The target is a PqqD family peptide modification chaperone from Actinomycetota.

Target sequence: MKTADDRAVEWVDDEAVVLNPETGDLHYLNAQAAIVYALILEHGYEGGLAEARRMFGAEKGFEGQLAELLADMVERGLLVDG

Starting antibody Fv, numbered sequentially along each chain: VH: EVQLQQSGPELVKPGASVKVSCKASGYTFTKYLIYWVKQNHGESLEWIAYIVPASGDTFYNQKFQGKATVTLDKSSSTAFMHLNSLTSEDSAVYYCARRSPISDFWGQGTLVTVSA VL: QAVVTQESALTTSPGETVTLTCRSSTGIVTKSVSVNWVQEKPDHLFSGLIGVRNLRFPGVPARFSGSLTGDKAVLTITGAQTEDEAIYFCALSSKGRWVFGGGTKLTVL

Folding the sequences together gives this model.
Amino acid sequence: MKTADDRAVEWVDDEAVVLNPETGDLHYLNAQAAIVYALILEHGYEGGLAEARRMFGAEKGFEGQLAELLADMVERGLLVDG
Amino acid sequence: EVQLQQSGPELVKPGASVKVSCKASGYTFTKYLIYWVKQNHGESLEWIAYIVPASGDTFYNQKFQGKATVTLDKSSSTAFMHLNSLTSEDSAVYYCARRSPISDFWGQGTLVTVSA
Amino acid sequence: QAVVTQESALTTSPGETVTLTCRSSTGIVTKSVSVNWVQEKPDHLFSGLIGVRNLRFPGVPARFSGSLTGDKAVLTITGAQTEDEAIYFCALSSKGRWVFGGGTKLTVL
């Protein structure tokens, strides 16, 4: 798994907007999603998830929330097989 | 590793212009904003502008509109800041920075000295 | 424009806990305001420490923590070390616009 190569990103404050230039689709990322996306982008899929667990792993329900977030990113084409 | 390598120090006369470069390496240039920041001789930092490398869109601190112009060249992964009509008040160290929600990388700074 | 105020200087000793504060002239820090903390060491060496939502950046020592208390942002160094001697800036952002504080010079003796 990796972030899709052909996406443009605009980081504003603690959030982001990701543009697919081929389709014109815009994907808004709230603060939690933007942090996870940045971690994967900067540290790779496994490294980014390890950092996310270090940062947030003690929070109740974290693993379930992370799973839902990752599934959404795959569905939206932000994460792809690599 | 992520690196932002800035151009060397500039010594210029009042009324002149200067162009500071910021060459990025170790990451995909179009996936992060480039910020420009001014530091007056050991004083507070001032945000000047940022540029979106994917689109070329720019956003300025109103204080620096008309003074600074930021541009980039995607093919060389380099951002630029042009300062015009220089006065002694523009003497400072100027930084480029790449930021995300989980990281903050700064260039080494470019000293600009405006002297008659 | 907002003015961001920090202590100009603080002195601590190795092993002590020290707090640095960051306050905006526009009053209470709101949900729409992001707070970042940056360290400047000698020879213009800038390093990010704490980001939005008080997130400690990967690789930053665990002794650094950020919080919001009342109307101010706080950087806490728990068990200060001699290498923590530096200037610490806070930066407030809203809608992509940044305002930096004046910086706090921390001396560790």

The structures and effects on binding are a prediction model's presumably reasonable estimates, and none has been measured.

Trial 1 puts serine in place of heavy Leu33, methionine in place of heavy Tyr35 and proline in place of heavy Val52, and is predicted to be harmless. In CDR-H1, Ser33 gives up leucine's contact with the target's Glu10, while Pro52 in CDR-H2 still meets it. New hydrogen bonds from heavy Tyr50 and Ser55 may offset the losses. The starting design remains the incumbent, the best so far.

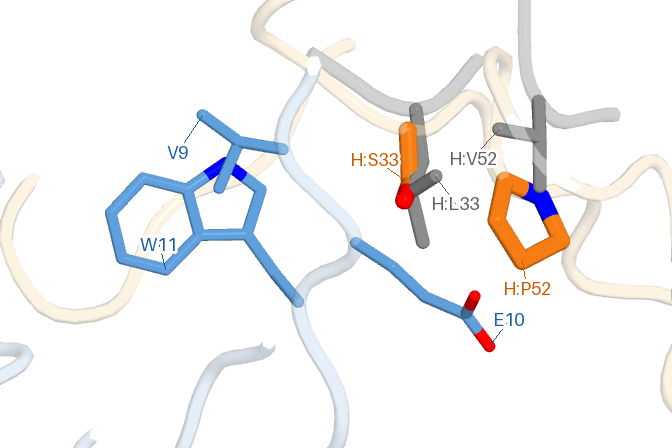
Heavy Ser33 and Pro52 near target Glu10 and Trp11, with old side chains gray, new ones orange and target residues blue. Each close-up shows one of several predicted models, with close polar atoms joined by dashes; the discussion ignores those that don't recur across predictions.

Trial 2, with leucine in place of heavy Pro101, tyrosine in place of heavy Ser103 and alanine in place of light Leu55, is predicted to impair binding. In CDR-H3, Leu101 loses the target's Ala38, and Tyr103 hydrogen-bonds to His43 instead of Glu42. In CDR-L2, the short Ala55 reaches target Met55 but no longer Ile35 or Phe56, probably leaving hydrophobic surface uncovered.

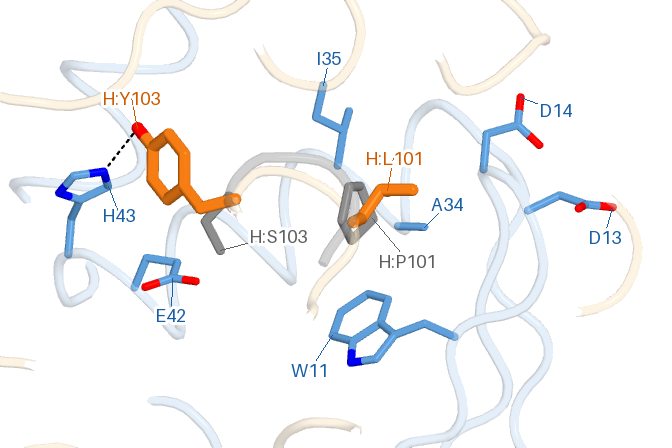
Heavy Leu101 and Tyr103 with target Trp11, Ile35, Glu42 and His43.

Trial 3 has phenylalanine in place of heavy Tyr32, glycine in place of heavy Leu33 and alanine in place of heavy Ser103. Predicted affinity is lower. The hydroxyls at 32 and 103 both donated hydrogen bonds to the target's Glu42, and heavy Ser100 loses its bond too. Stripping partners from a carboxylate is a likely cost, though Gly33 also forfeits contact with Glu10.

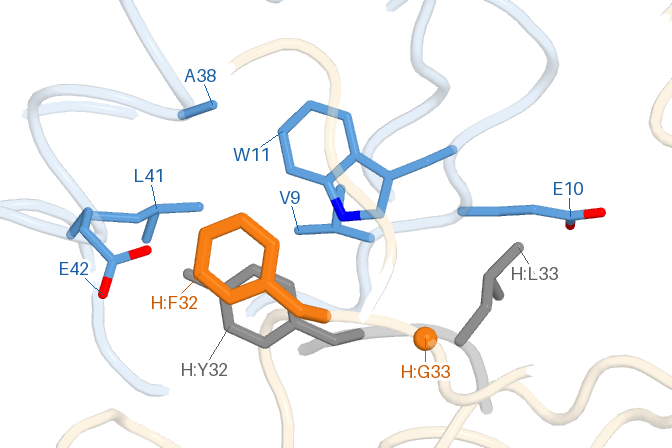
Heavy Phe32 and Gly33 with target Glu10, Trp11 and Glu42.

With glycine in place of heavy Thr30, proline in place of heavy Leu33 and tyrosine in place of heavy Arg98, trial 4 is strongly disfavored by the calculation. The antibody cannot be placed reliably. Tyrosine lacks the charge for Arg98's salt bridge to target Glu42, and glycine and proline may disturb the CDR-H1 backbone.

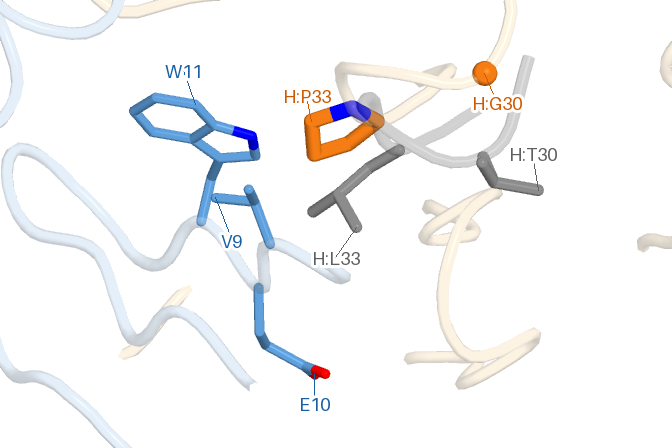
Heavy Pro33 and Gly30 near target Val9, Glu10 and Trp11.

Trial 5 puts tyrosine in place of light Leu55, and the modelled interface deteriorates sharply. The ring keeps target Met55 and gains Leu39 and a hydrogen bond to Glu51, but leaves Ile35 and Phe56. Elsewhere, heavy Asp57 now lies near the target's Glu10, a pairing of negative charges that may contribute to the loss.

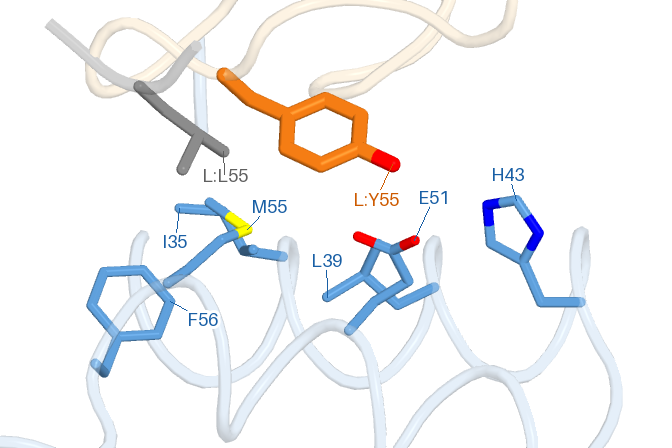
Light Tyr55 among target Ile35, Leu39, Glu51, Met55 and Phe56.

Trial 6 combines arginine in place of heavy Ser100, phenylalanine in place of heavy Ile102 and aspartate in place of light Ser93. It is predicted to be very harmful, and no dependable arrangement emerges. Larger residues may crowd CDR-H3 against the target helix bearing Ala38 and Glu42. In CDR-L3, an acid replaces a hydrogen-bond donor to target Asp13, inviting repulsion.

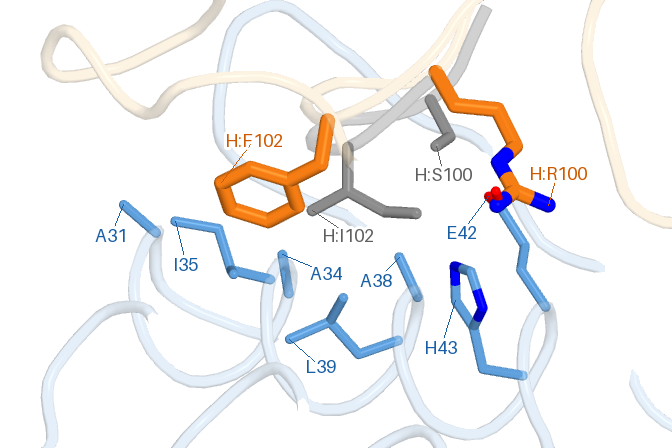
Heavy Phe102 and Arg100, laid onto the earlier pose, with target Ile35, Ala38, Leu39 and Glu42.

In trial 7, tyrosine in place of heavy Ser100 is predicted to impair binding severely. The serine hydrogen-bonded to target Glu42, whereas the variant's position is uncertain. Tyrosine also has a hydroxyl, so this lone mutation suggests there is little room for its ring.

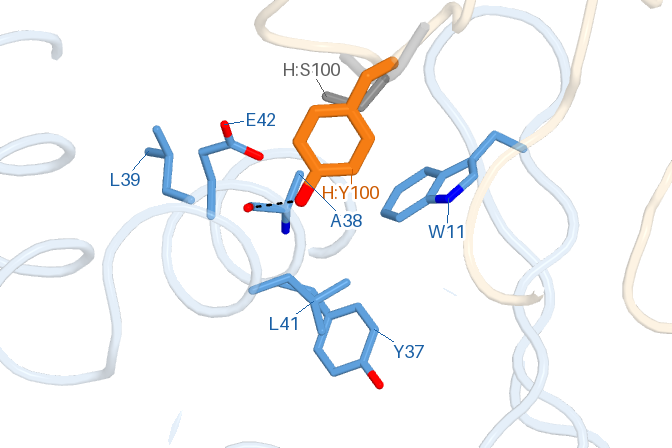
Heavy Tyr100 with target Trp11, Ala38, Leu41 and Glu42.

Trial 8 brings asparagine in place of heavy Val52, leucine in place of heavy Ile102 and glutamate in place of light Ser34. Predicted affinity is much lower, with no trustworthy complex to inspect. Leucine branches differently and may fit poorly against target Ile35, Ala38 and Leu39. Alternatively, Glu34 in CDR-L1 may be repelled by target Asp13 and Asp14.

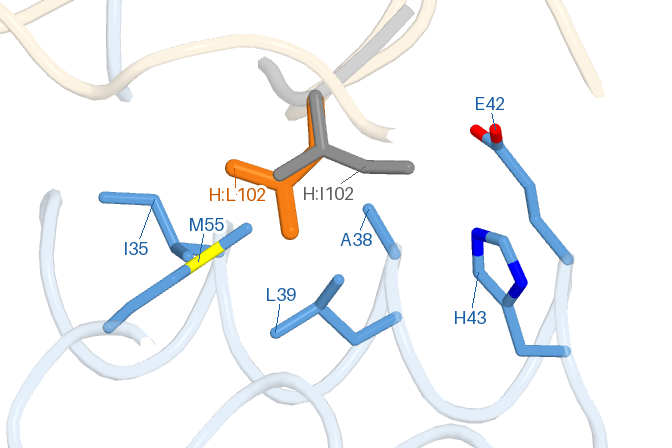
Heavy Leu102, laid onto the earlier pose, with target Ile35, Ala38 and Leu39.

Lysine in place of heavy Tyr50, proline in place of heavy Ile102 and proline in place of light Arg53 make trial 9, which the calculation strongly disfavors. The binding geometry is again unresolved. Tyr50 and Arg53 only grazed the target, but Ile102 lay firmly against its helix, and the prolines may distort CDR-H3 and CDR-L2. The starting design is still the incumbent.

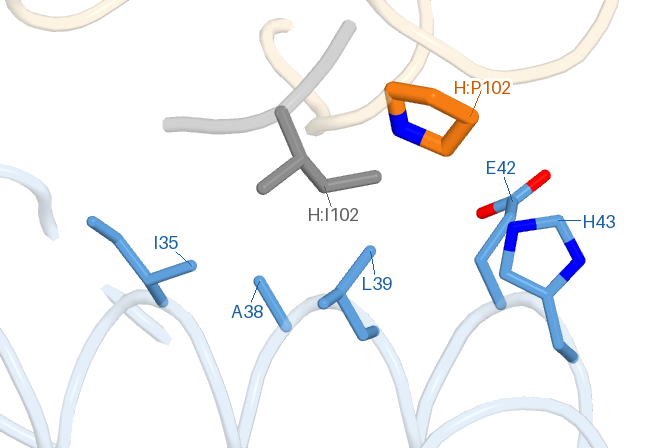
Heavy Pro102 with target Ile35, Ala38, Leu39 and Glu42.

Trial 10 has arginine in place of heavy Asp57, tyrosine in place of light Leu55 and asparagine in place of light Gly96. It is predicted to improve binding and becomes the incumbent. Arg57 in CDR-H2 forms a salt bridge with target Glu10. Asn96 keeps glycine's backbone bond to target Asp13 and adds side-chain bonds to the backbone of Trp11 and Asp13. Tyr55 meets target Leu39 and Met55 and bonds to His43. Since that tyrosine was disfavored alone, its partners probably supply the gain or change its fit.

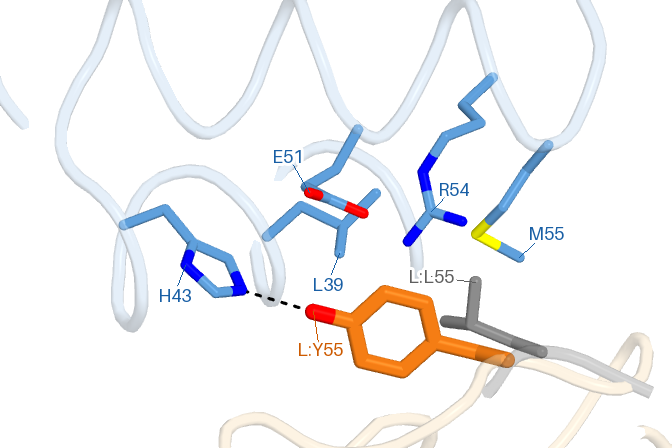
Light Tyr55, with the old binder laid onto the new pose, near target Leu39, His43, Glu51 and Met55.

In trial 11, with phenylalanine in place of heavy Arg99 and asparagine in place of light Lys95, the modelled interface improves, and both are kept. Heavy position 99 only brushes the target before and after, while light position 95 retains its backbone bond to target Asp13. These contacts do not explain the gain.

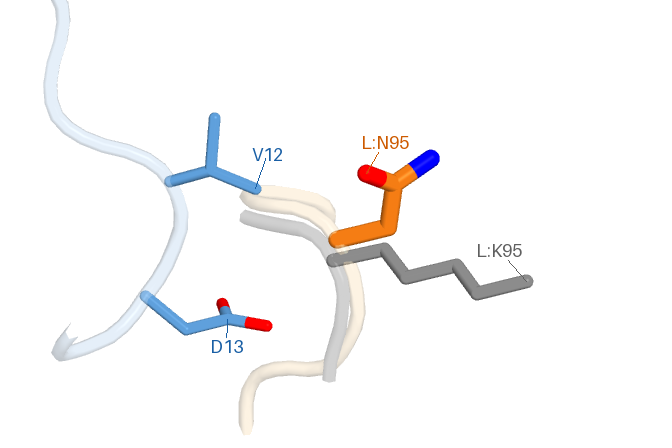
Light Asn95 beside target Val12 and Asp13.

Trial 12, valine in place of heavy Ile102, is predicted to be helpful and is carried forward. Valine keeps target Ala38 and Leu39 but releases Glu42, against which heavy Ser103 now rests. Removing one carbon while preserving the beta branch presumably lets the loop sit more comfortably.

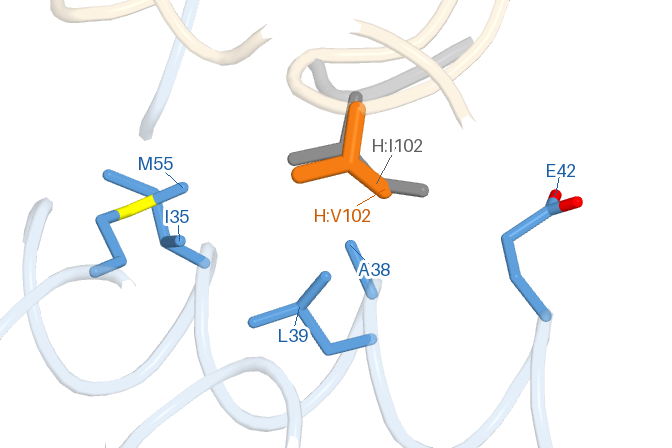
Heavy Val102 with target Ala38, Leu39 and Glu42.

Trial 13 introduces histidine in place of heavy Lys31, glycine in place of heavy Ala54 and threonine in place of heavy Ser55. The calculation favors it, making it the incumbent. His31 bonds to the target backbone at Ala4 and Asp5, where lysine used Ala4 and Arg7, and heavy Thr30 takes over Arg7. Gly54 and Thr55 only skim target Ala8. Better pairing between CDR-H1 and the target's N-terminal loop is a plausible cause.

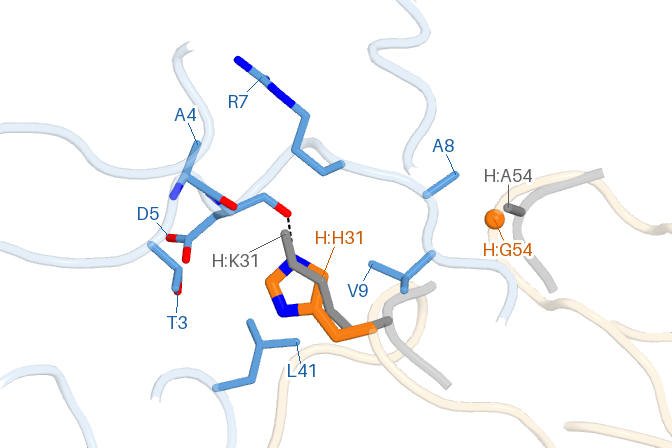
Heavy His31 and Gly54 with target Ala4, Asp5, Arg7 and Ala8.

Trial 14 puts lysine in place of heavy His31, alanine in place of heavy Gly54 and leucine in place of heavy Phe99. Predicted affinity is far lower. Lys31 gains a salt bridge to target Asp5, and Ala54 meets Asp6, but heavy Thr30 loses its bonds to the backbone of Arg7 and Val9. Leu99 makes no lasting contact. The new salt bridge apparently cannot make up for what is lost.

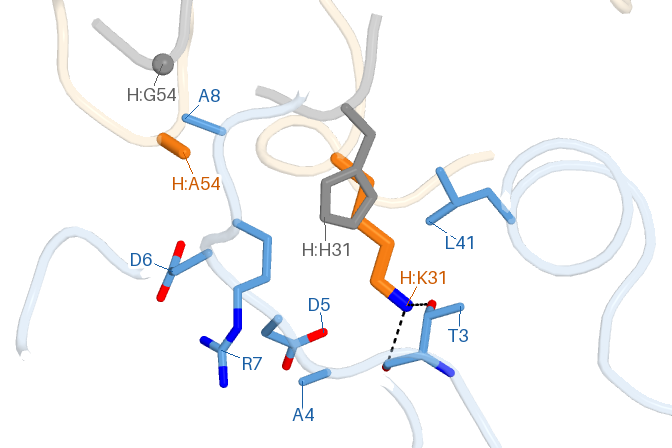
Heavy Lys31 and Ala54 with target Thr3, Asp5, Asp6 and Arg7.

Valine in place of heavy Leu33 and alanine in place of heavy Ser103, in trial 15, are predicted to impair binding greatly. No reliable placement results. Leu33 lay against target Trp11, and Ser103 bonded to Glu42. Because a smaller residue at 33 was tolerated in trial 1, suspicion falls on the missing hydroxyl, though neither mutation is isolated.

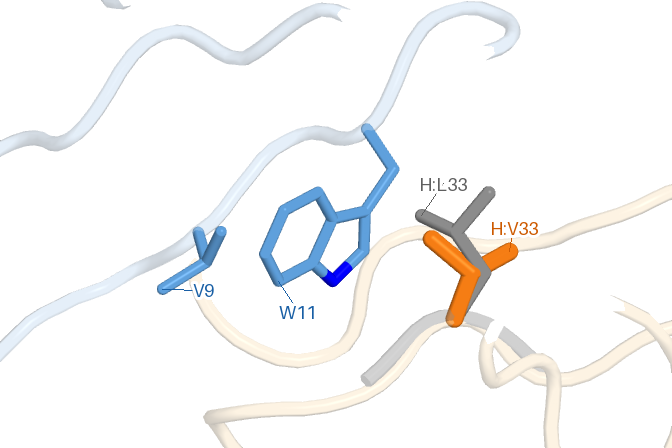
Heavy Val33, laid onto the earlier pose, with target Val9 and Trp11.

Trial 16 has leucine in place of heavy Thr30, leucine in place of heavy Phe99 and glycine in place of light Ser93, and the modelled interface deteriorates. Leu30 touches target Asp6 and Arg7 but cannot make threonine's side-chain bond to the Arg7 backbone. Gly93 loses the bond to target Asp13, while Leu99 remains peripheral. The lost hydroxyls may account for the decline.

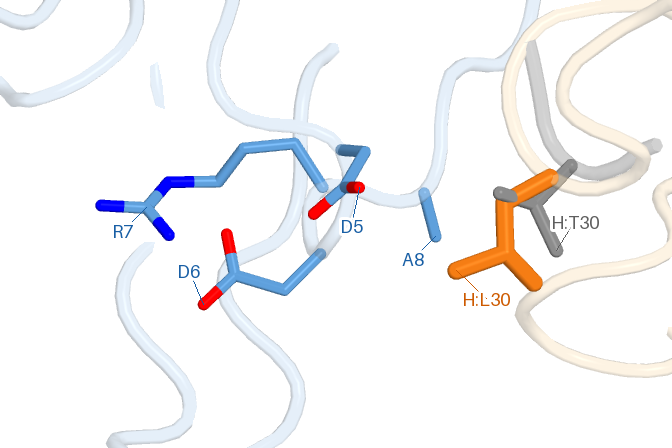
Heavy Leu30 with target Asp5, Asp6 and Arg7.

The best design is that of trial 13, with predicted binding far better than at the start and a confidently modelled interface. It carries heavy His31, Gly54, Thr55, Arg57, Phe99 and Val102, and light Tyr55, Asn95 and Asn96.

Final sequence: VH: EVQLQQSGPELVKPGASVKVSCKASGYTFTHYLIYWVKQNHGESLEWIAYIVPGTGRTFYNQKFQGKATVTLDKSSSTAFMHLNSLTSEDSAVYYCARFSPVSDFWGQGTLVTVSA VL: QAVVTQESALTTSPGETVTLTCRSSTGIVTKSVSVNWVQEKPDHLFSGLIGVRNYRFPGVPARFSGSLTGDKAVLTITGAQTEDEAIYFCALSSNNRWVFGGGTKLTVL

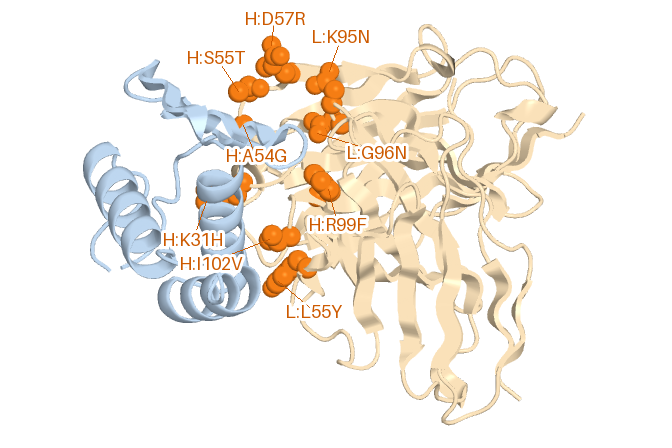
The final complex, with the target pale blue, the binder pale orange and side chains that differ from the start as orange spheres.

The predictions favor a binder that meets this target's acids with positive charges and hydrogen-bond donors: heavy Tyr32, Arg98 and Ser103 for Glu42, heavy Arg57 for Glu10, light Ser93 for Asp13 and light Arg53 for Asp14. The target's exposed backbone from Ala4 to Asp13 suits compact polar residues, namely heavy Thr30 and His31 and light Asn96.

CDR-H3 appears to need modest side chains, with Ser100 and Pro101 against target Trp11 and Val102 against Ala38 and Leu39. Tyrosine at light 55 is favored only in company with other mutations. The calculations argue against bulk at heavy 100 and, less directly because those mutations came in groups, against larger residues at heavy 102, new prolines at heavy 33 or 102, acids facing the target's acids, and removal of the donors around Glu42.